# Shaping a nanobody against a phosphatase

The target is a phosphatase, or possibly one domain of it. The site in question spans neighboring strands, with helices and loops alongside.

Target: MIKTIKGDLVKISDETSLFDVYIHGANCQSVMGAGVAAQIARRFPMVYKVDKESKLTPRQKLGKYTSCNFKNSVKHRIHFVNAYTQFTVGMGVQVDYMAIKDSFEAIRTTFGGCKLRFAMPMIGAGLGGGDWTKIKGIAEEVFKHEDMTVIEYDQKL

Starting nanobody: QVQLQESGGGLVQAGGSLRLSCAASERFSSPYLVGWFRQGPGKEREFAAAIIWFNGRTYYADSVKGRFTISRDNDKNTVYLQMNSLKPDDTAVYYCAARGDYTYGLYRKAELYAYWGQGTQVTVSS

This is the structural model for those sequences.
């Protein structure tokens, strides 16, 4: 069962030791210009760098991930993961639900079974145009044996 | 850039053991996939084993499964390949390779590895 808390994922990832692995949804075109992705790219440029400098083509990215790790402001080592959940950017529904499932499975294969605490925003629900109930269901199945928390953005925080 | 240096190769009789080492010039800062590839005389380079640095999950080619063990030592920034029950067919130059990204299921593809060592010769005599 996935817990949901309210907060600012970028601040939490930088300023706390609450989670170990942060997942965000990314497109395959290396565009991090809006939403939480833009905030991640500004605060943690190495996350954008690993995406942009990957040897993967855009087609090879879909349903996969790239990641990097570093010590945050409180010296806690965190992993940041670009999950390739959509091929391009644009208006309307851009998420690819099979890519969401596949990327989550790849992430679990790499990071799972290690008692790590996972966190993610409501991937695909905002600019990606996806159905959060469906995306959460995918996450609940793939991460059913993991410690996963959804961080829902809260402007008042 | 990561620089890789292999060591531990040599001549060994069939049935014997060797341990290869691959030292990295800097601490791996991402979940590197670190692998061993080998190229025997007149053969194409082939995948032998790989380890995900972060969680220690391992992958093996069928031809070495059960005989080779890949492992890591975080403090020494080093990956090891323990090779037991060696056969003449294991004779090859063994290359350590690493990559800073990971695509699920593509651990066998040498062209996706960004960093390579110079290789160390393993010769298994009958």
């Amino acid at each position: 069962m996935i817990k949901t808390i309210k907060g600012d994922l970028v601040k939490i990832s930088d300023e706390t030791s609450l989670f170990d692995v942060y997942i965000h949804g990314a497109n395959c075109q290396s565009v991090m210009g809006a939403g939480v992705a833009a905030q991640i790219a500004r605060r943690f440029p190495m996350v954008y760098k690993v995406d942009k400098e990957s040897k993967l083509t855009p087609r090879q990215k879909l349903g996969k991930y790239t990641s990097c790790n570093f010590k945050n402001s409180v010296k806690h080592r965190i992993h940041f993961v670009n999950a390739y959940t959509q091929f391009t950017v644009g208006m309307g529904v851009q998420v690819d639900y099979m890519a969401i499932k596949d990327s989550f499975e790849a992430i679990r294969t790499t990071f799972g079974g290690c008692k790590l605490r996972f966190a993610m925003p409501m991937i695909g629900a905002g600019l990606g145009g996806g159905d959060w109930t469906k995306i959460k269901g995918i996450a609940e199945e793939v991460f059913k044996h993991e410690d996963m928390t959804v961080i829902e953005y809260d402007q008042k925080l | 850039q990561v620089q890789l240096q292999e060591s531990g190769g040599g001549l060994v009789q069939a049935g014997g053991s060797l341990r290869l080492s691959c030292a990295a010039s800097e601490r791996f800062s991402s979940p590197y996939l670190v692998g061993w590839f080998r190229q025997g005389p007149g053969k194409e380079r082939e995948f032998a084993a790989a380890i995900i640095w972060f969680n220690g999950r391992t992958y093996y080619a069928d031809s070495v499964k059960g005989r080779f063990t890949i492992s890591r030592d975080n403090d020494k920034n080093t990956v090891y390949l323990q090779m037991n029950s060696l056969k003449p067919d294991d004779t090859a130059v063994y290359y350590c390779a690493a990559r800073g990204d990971y695509t699920y299921g593509l651990y066998r593809k040498a062209e996706l590895y960004a960093y390579w060592g110079q290789g160390t010769q393993v010769t298994v005599s009958s």

The structures and binding changes here are a model's predictions, not experimental observations. Residues are numbered sequentially along each chain, not by an antibody scheme. Mutations are always the binder's, and each trial is compared with the working design, the best so far. At first this is the starting nanobody, which the model cannot place confidently on the target.

## The CDR2 and CDR3 loops

Is R57F+T103S bad news for binding? Yes, the prediction worsens. CDR2 trades a positive charge for an aromatic ring, and CDR3 loses a methyl group. Neither version has a reliable pose, so contacts cannot explain the drop.

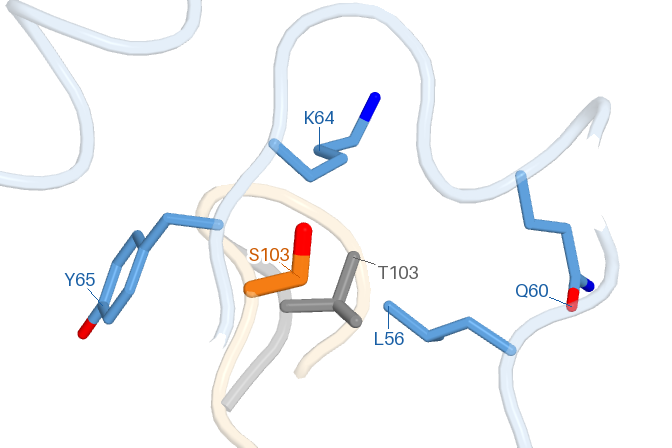
T103S near the target's Leu56, Lys64 and Tyr65, with the old side chain gray, the new one orange and target residues blue. Each close-up shows one of several predicted models, with close polar atoms joined by dashes; the discussion ignores those that don't recur across predictions.

What is predicted for F54S+R57Y? Decline. CDR2 loses a ring at one position and gains one at another, and its placement stays uncertain.

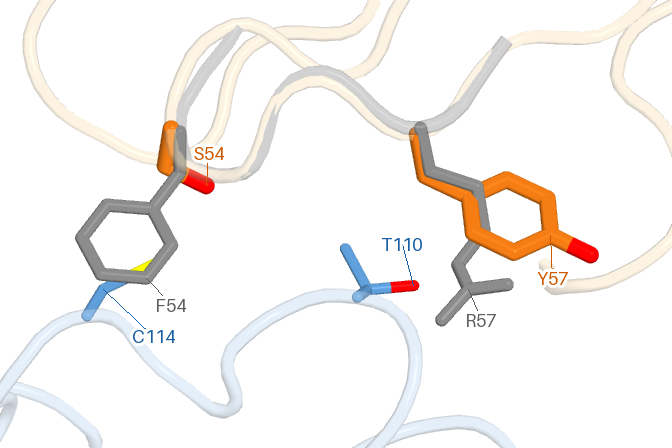
F54S+R57Y with the target's Thr110 and Cys114, the old binder laid onto the new pose.

Would F54Y+Y104F make a better binder than the working design? No, a poorer one in the model. A hydroxyl is added in CDR2 and removed in CDR3, and we cannot tell which matters.

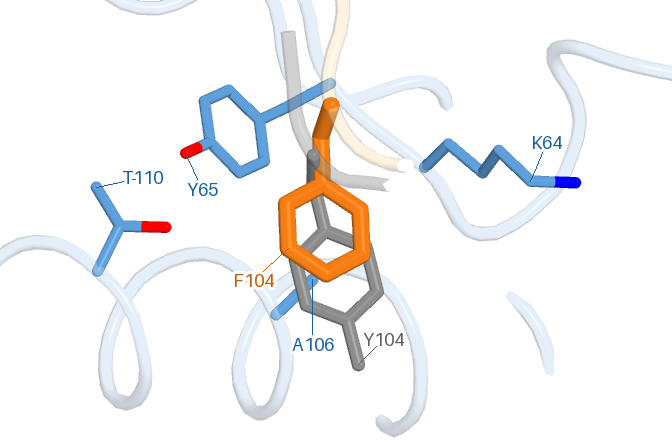
Y104F with the target's Lys64, Tyr65 and Ala106, the old binder laid onto the new pose.

True or false: would R57S+G100K favor binding? False; it is predicted to disfavor it. A positive charge leaves CDR2, while another replaces a flexible glycine in CDR3. No trustworthy pose emerges.

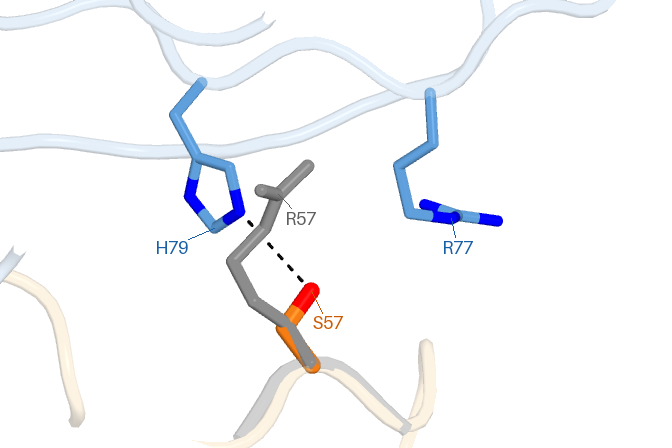
R57S with the target's Arg77 and His79, the old binder laid onto the new pose.

Does F54S+N55V+Y102W harm binding? Yes, according to the model. CDR2 loses a ring and an amide, and a CDR3 ring grows. With the pose unresolved, no single mutation can be blamed.

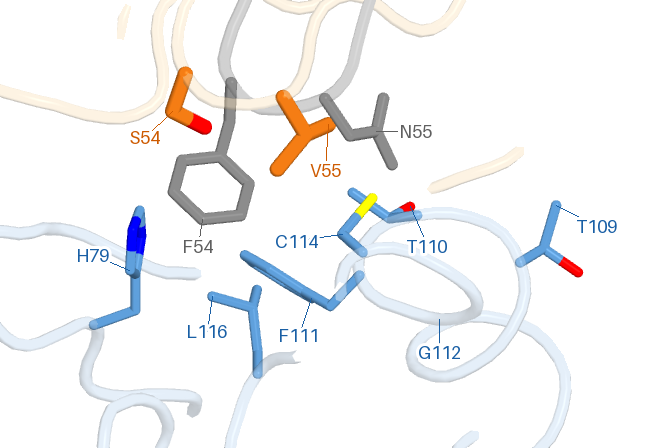
N55V and F54S near the target's His79, Thr110, Phe111 and Cys114.

## Across the three binding loops

What verdict describes the predicted effect of S29N+Y59W+G100D? None. An amide in CDR1, a larger ring in CDR2 and an acid in CDR3 leave the design about level and still without a settled pose.

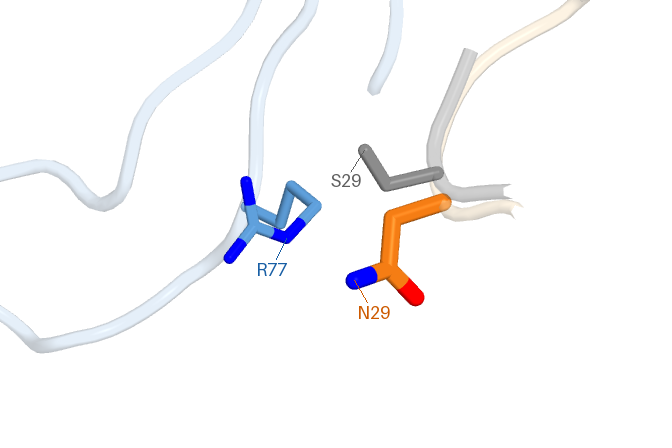
S29N with the target's Arg77, the old binder laid onto the new pose.

Is the D101L version a better binder? No, it is predicted to be poorer. Swapping this CDR3 acid for a hydrophobic side chain does not help, and there are no dependable contacts to say why.

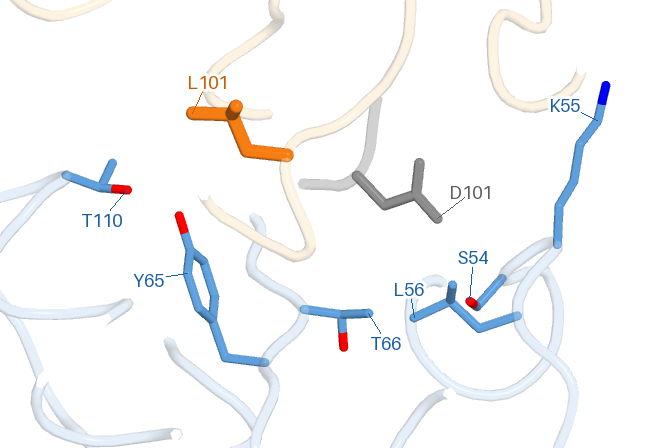
D101L near the target's Ser54, Leu56 and Tyr65.

True or false: would Y102I favor binding? False; predicted binding is about unchanged. This still unplaced design tolerates a branched aliphatic side chain instead of the CDR3 ring.

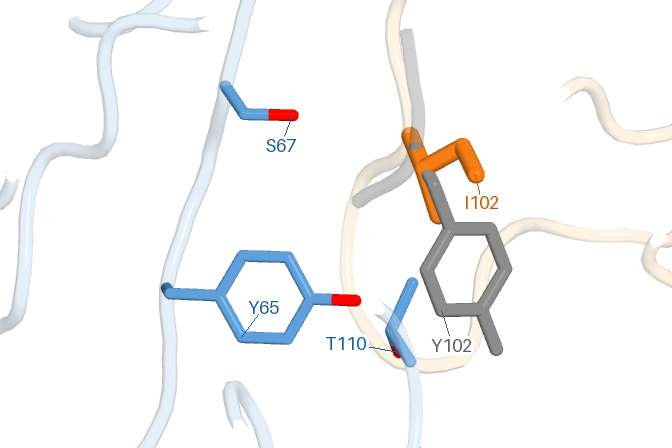
Y102I with the target's Tyr65, Ser67 and Thr110, the old binder laid onto the new pose.

Is F54G bad news for binding? No, the prediction is neither better nor worse. The model can now place the binder, with its CDR2 Gly54 grazing the target's Gly113 and Cys114. That brings no clear gain, so the mutation is not kept.

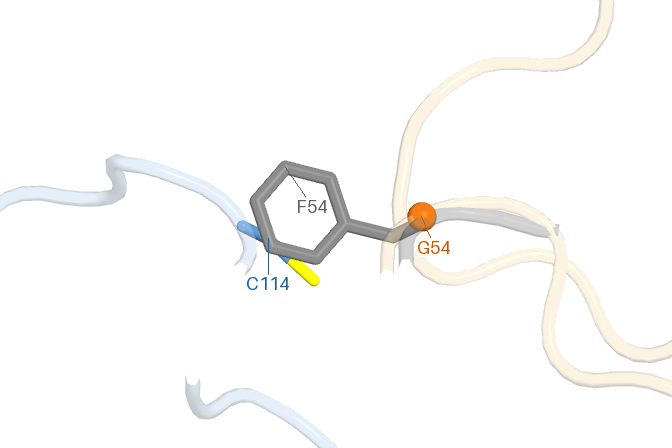
F54G with the target's Cys114, the old binder laid onto the new pose.

How would you sum up the prediction for I52A? Decline. Shrinking this hydrophobic side chain might remove support for CDR2, but no reliable pose backs that inference.

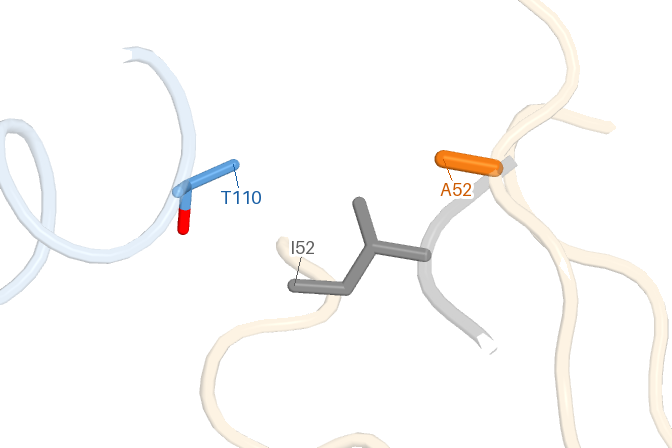
I52A near the target's Thr110.

Does Y102K+Y104W bind better than the working design? No, it is expected to bind less well. One CDR3 tyrosine becomes charged and the other bulkier, and the uncertain placement leaves the cause open.

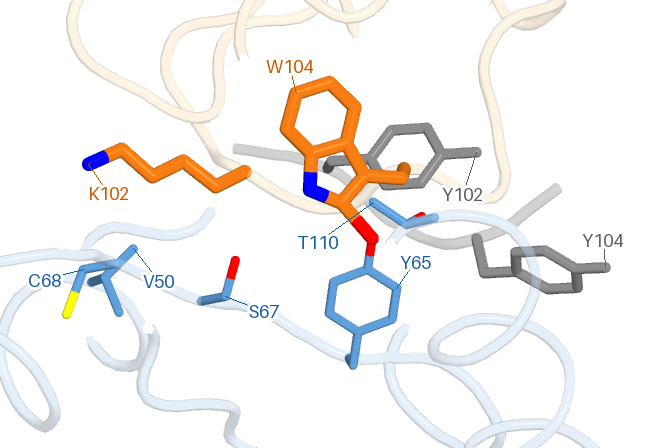
Y104W and Y102K with the target's Tyr65, Ser67 and Thr110, the old binder laid onto the new pose.

True or false: would T103R favor binding? False; the model disfavors it. A long, charged side chain may suit this CDR3 position less than compact threonine, though no firm contacts show it.

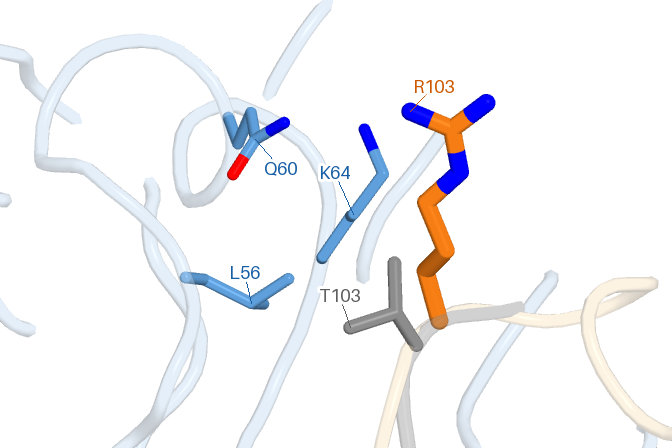
T103R near the target's Leu56, Gln60 and Lys64.

## CDR1, CDR3 and the target's strands

Is S29D+S30N+D101S bad news for binding? No, it is predicted to be good news, and it becomes the working design. The binder now has a credible pose. In CDR1, Asp29 brushes the target's Arg77, while Asn30 rests against that arginine and hydrogen-bonds to the target's Asn69. In CDR3, Ser101 sits against the target's Val50.

An acid plausibly suits the arginine's neighborhood, and a small, neutral serine may fit beside valine better than aspartate or the bulkier leucine tried earlier. The three mutations share the credit.

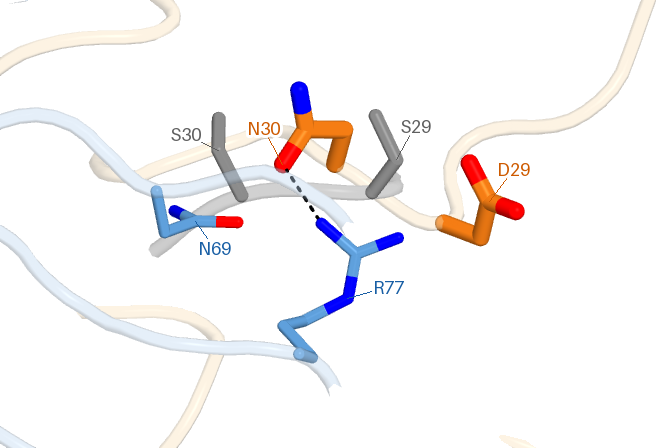
S30N and S29D with the target's Asn69 and Arg77, the old binder laid onto the new pose.

What is predicted for Y102E+L106Y? Decline, and a large one. The binder's Tyr102 had lain against the target's Tyr65 and Thr110, its backbone hydrogen-bonded to that of the target's Ser67. The binder's Leu106 had met the target's Leu56. The variant loses its reliable pose, perhaps because an acid replaces the ring poorly or because tyrosine crowds the leucine contact.

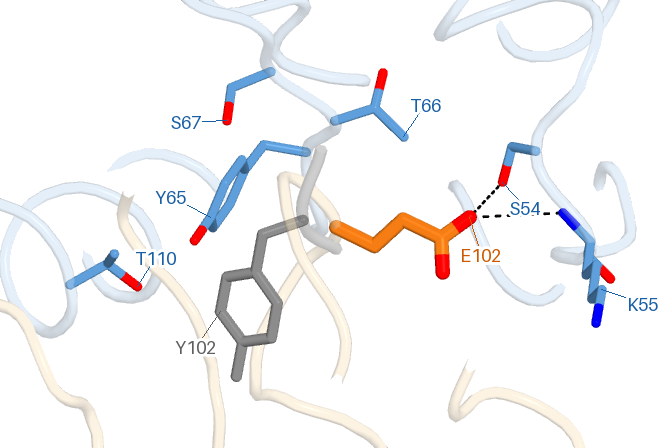
Y102E near the target's Tyr65, Ser67 and Thr110.

Is Y102Q+L112W a better binder than the working design? No, a far poorer one in the model. The pose again becomes uncertain. The binder gives up the Tyr102 ring and enlarges Leu112, which had leaned on the target's Lys55. Since glutamine is neutral, charge alone is unlikely to explain both losses. Reduced nonpolar packing at position 102 fits both, and fits the earlier tolerance of isoleucine, but neither trial isolates it.

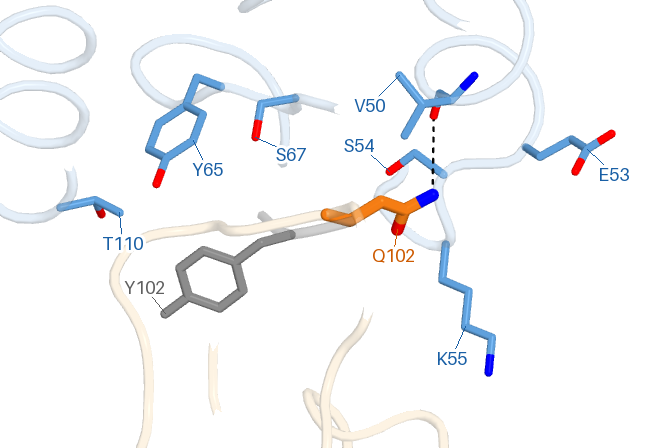
Y102Q near the target's Tyr65, Ser67 and Thr110.

True or false: would G100K favor binding? True in the model, and it joins the working design. The binder's Gly100 only skimmed the target's Cys68, and Lys100 only skims Cys68 and Asn69. The larger changes lie elsewhere. The binder's Thr103 now nestles against the target's Ser54 and hydrogen-bonds to its backbone, and the binder's Tyr104 meets the target's Lys64. Meanwhile the binder's Asn30 loses its bond to the target's Asn69, and the binder's Tyr32 loses its bond and packing with the target's His79.

Replacing glycine may therefore help by reshaping CDR3. The same mutation fared worse alongside R57S in the starting design, so context appears to matter.

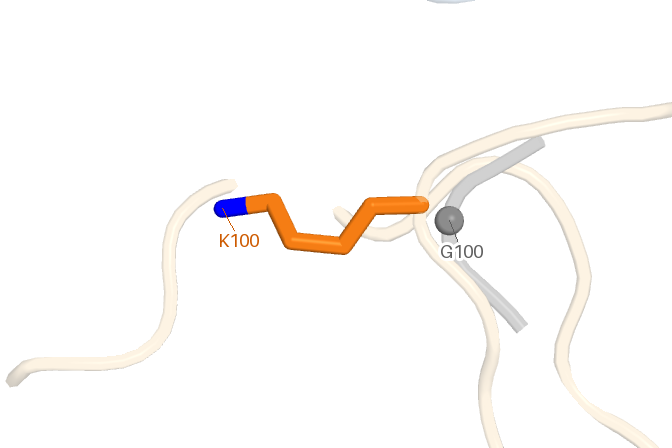
G100K, with no target residue close enough to be drawn.

## Around the target's His79 and Phe111

Does Y32F+N55S harm binding? No, it improves the prediction and is carried forward. In CDR1, Tyr32 had hydrogen-bonded to the target's Ser67 and touched Ser67 and Cys68. Lacking the hydroxyl, Phe32 settles against the target's His79, Thr110 and Phe111, a partly aromatic patch that plausibly suits a nonpolar ring.

In CDR2, Asn55 had bonded to the backbone of the target's Thr110 and pressed against Cys114, whereas Ser55 only brushes both. The binder's Phe54 now reaches that cysteine, and the backbone of its Lys100 bonds to the target's Asn69, though its Arg57 loses a bond to the backbone of the target's Thr109. Improved packing may outweigh the lost hydrogen bonds, but the two mutations cannot be separated.

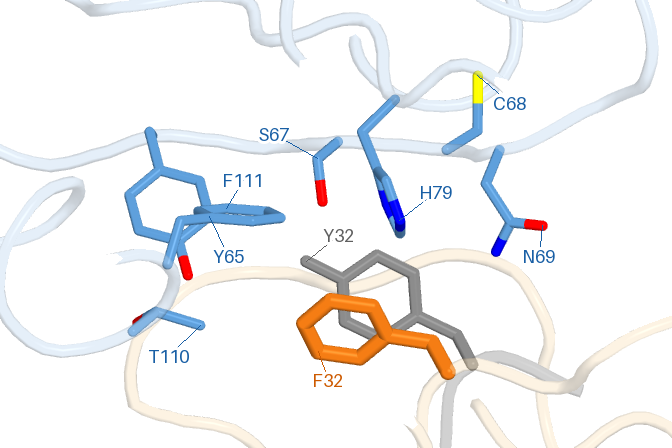
Y32F near the target's Ser67, His79, Thr110 and Phe111.

What verdict describes the prediction for F32Y+I52M+S55K? Decline, and a steep one. The restored Tyr32 hydrogen-bonds to the target's Ser67, His79 and the backbone of Cys68, and touches more of the strands while keeping contact with Phe111. In CDR2, Met52 presses on the target's Thr110, which Ile52 only grazed. The binder's Lys55 bonds to the target's backbone at Thr109, Thr110 and Gly112 and lies against Thr110 and Cys114.

However, the binder's Lys100 loses its backbone bond to the target's Asn69, and its Ser101 parts from the target's Cys68. The larger side chains may displace CDR3 or bury polar groups at a cost, though the contacts do not fully explain so large a drop.

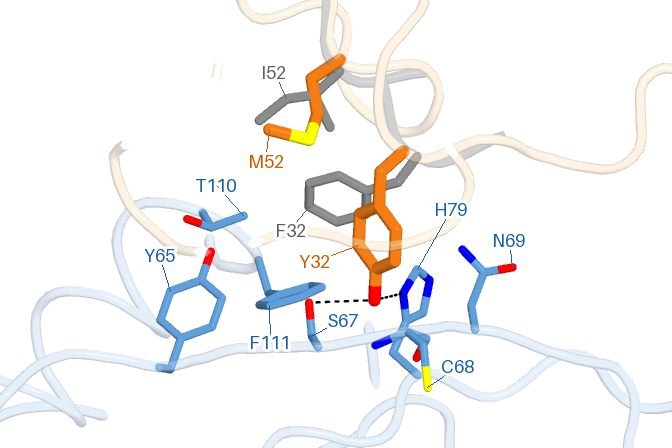
F32Y and I52M near the target's Ser67, His79, Thr110 and Phe111.

## The whole interface

The best design carries S29D+S30N+Y32F+N55S+G100K+D101S. It is predicted to bind far better than the start, with moderate confidence in the interface.

Final nanobody: QVQLQESGGGLVQAGGSLRLSCAASERFDNPFLVGWFRQGPGKEREFAAAIIWFSGRTYYADSVKGRFTISRDNDKNTVYLQMNSLKPDDTAVYYCAARKSYTYGLYRKAELYAYWGQGTQVTVSS

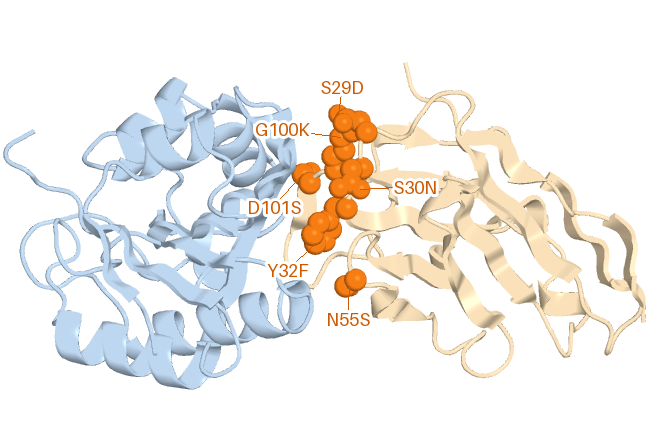
The final complex, with the target pale blue, the binder pale orange and side chains that differ from the start as orange spheres.

The predictions favor a CDR3 that lies along a target strand, with the binder's Tyr102 and Tyr104 pairing backbone to backbone with the target's Ser67 and Tyr65. Both rings rest on Tyr65, and the second also reaches the target's Lys64 and Ala106. Around them, the favored binder has lysine rather than glycine at 100, a small serine at 101 beside the target's Val50 and Cys68, and threonine at 103 bonding to the backbone of the target's Ser54. Its Leu106 and Leu112 cover the target's Lys55–Leu56 loop.

In the other loops, the predictions favor nonpolar rings at binder positions 32 and 54 against the target's His79 and Phe111, with Phe54 extending to Cys114 and Leu116, and a small residue at 55. The binder's Asp29 forms a salt bridge with the target's Arg77, with its Asn30 alongside. Several of these preferences rest on combined mutations.

On the starting design, the model disfavors alanine at 52, leucine at 101 and arginine at 103. Later it strongly disfavors a polar replacement for Tyr102 paired with a bulky ring at 106 or 112. It also argues against enlarging positions 32 and 55 together with methionine at 52, despite the extra hydrogen bonds that brings.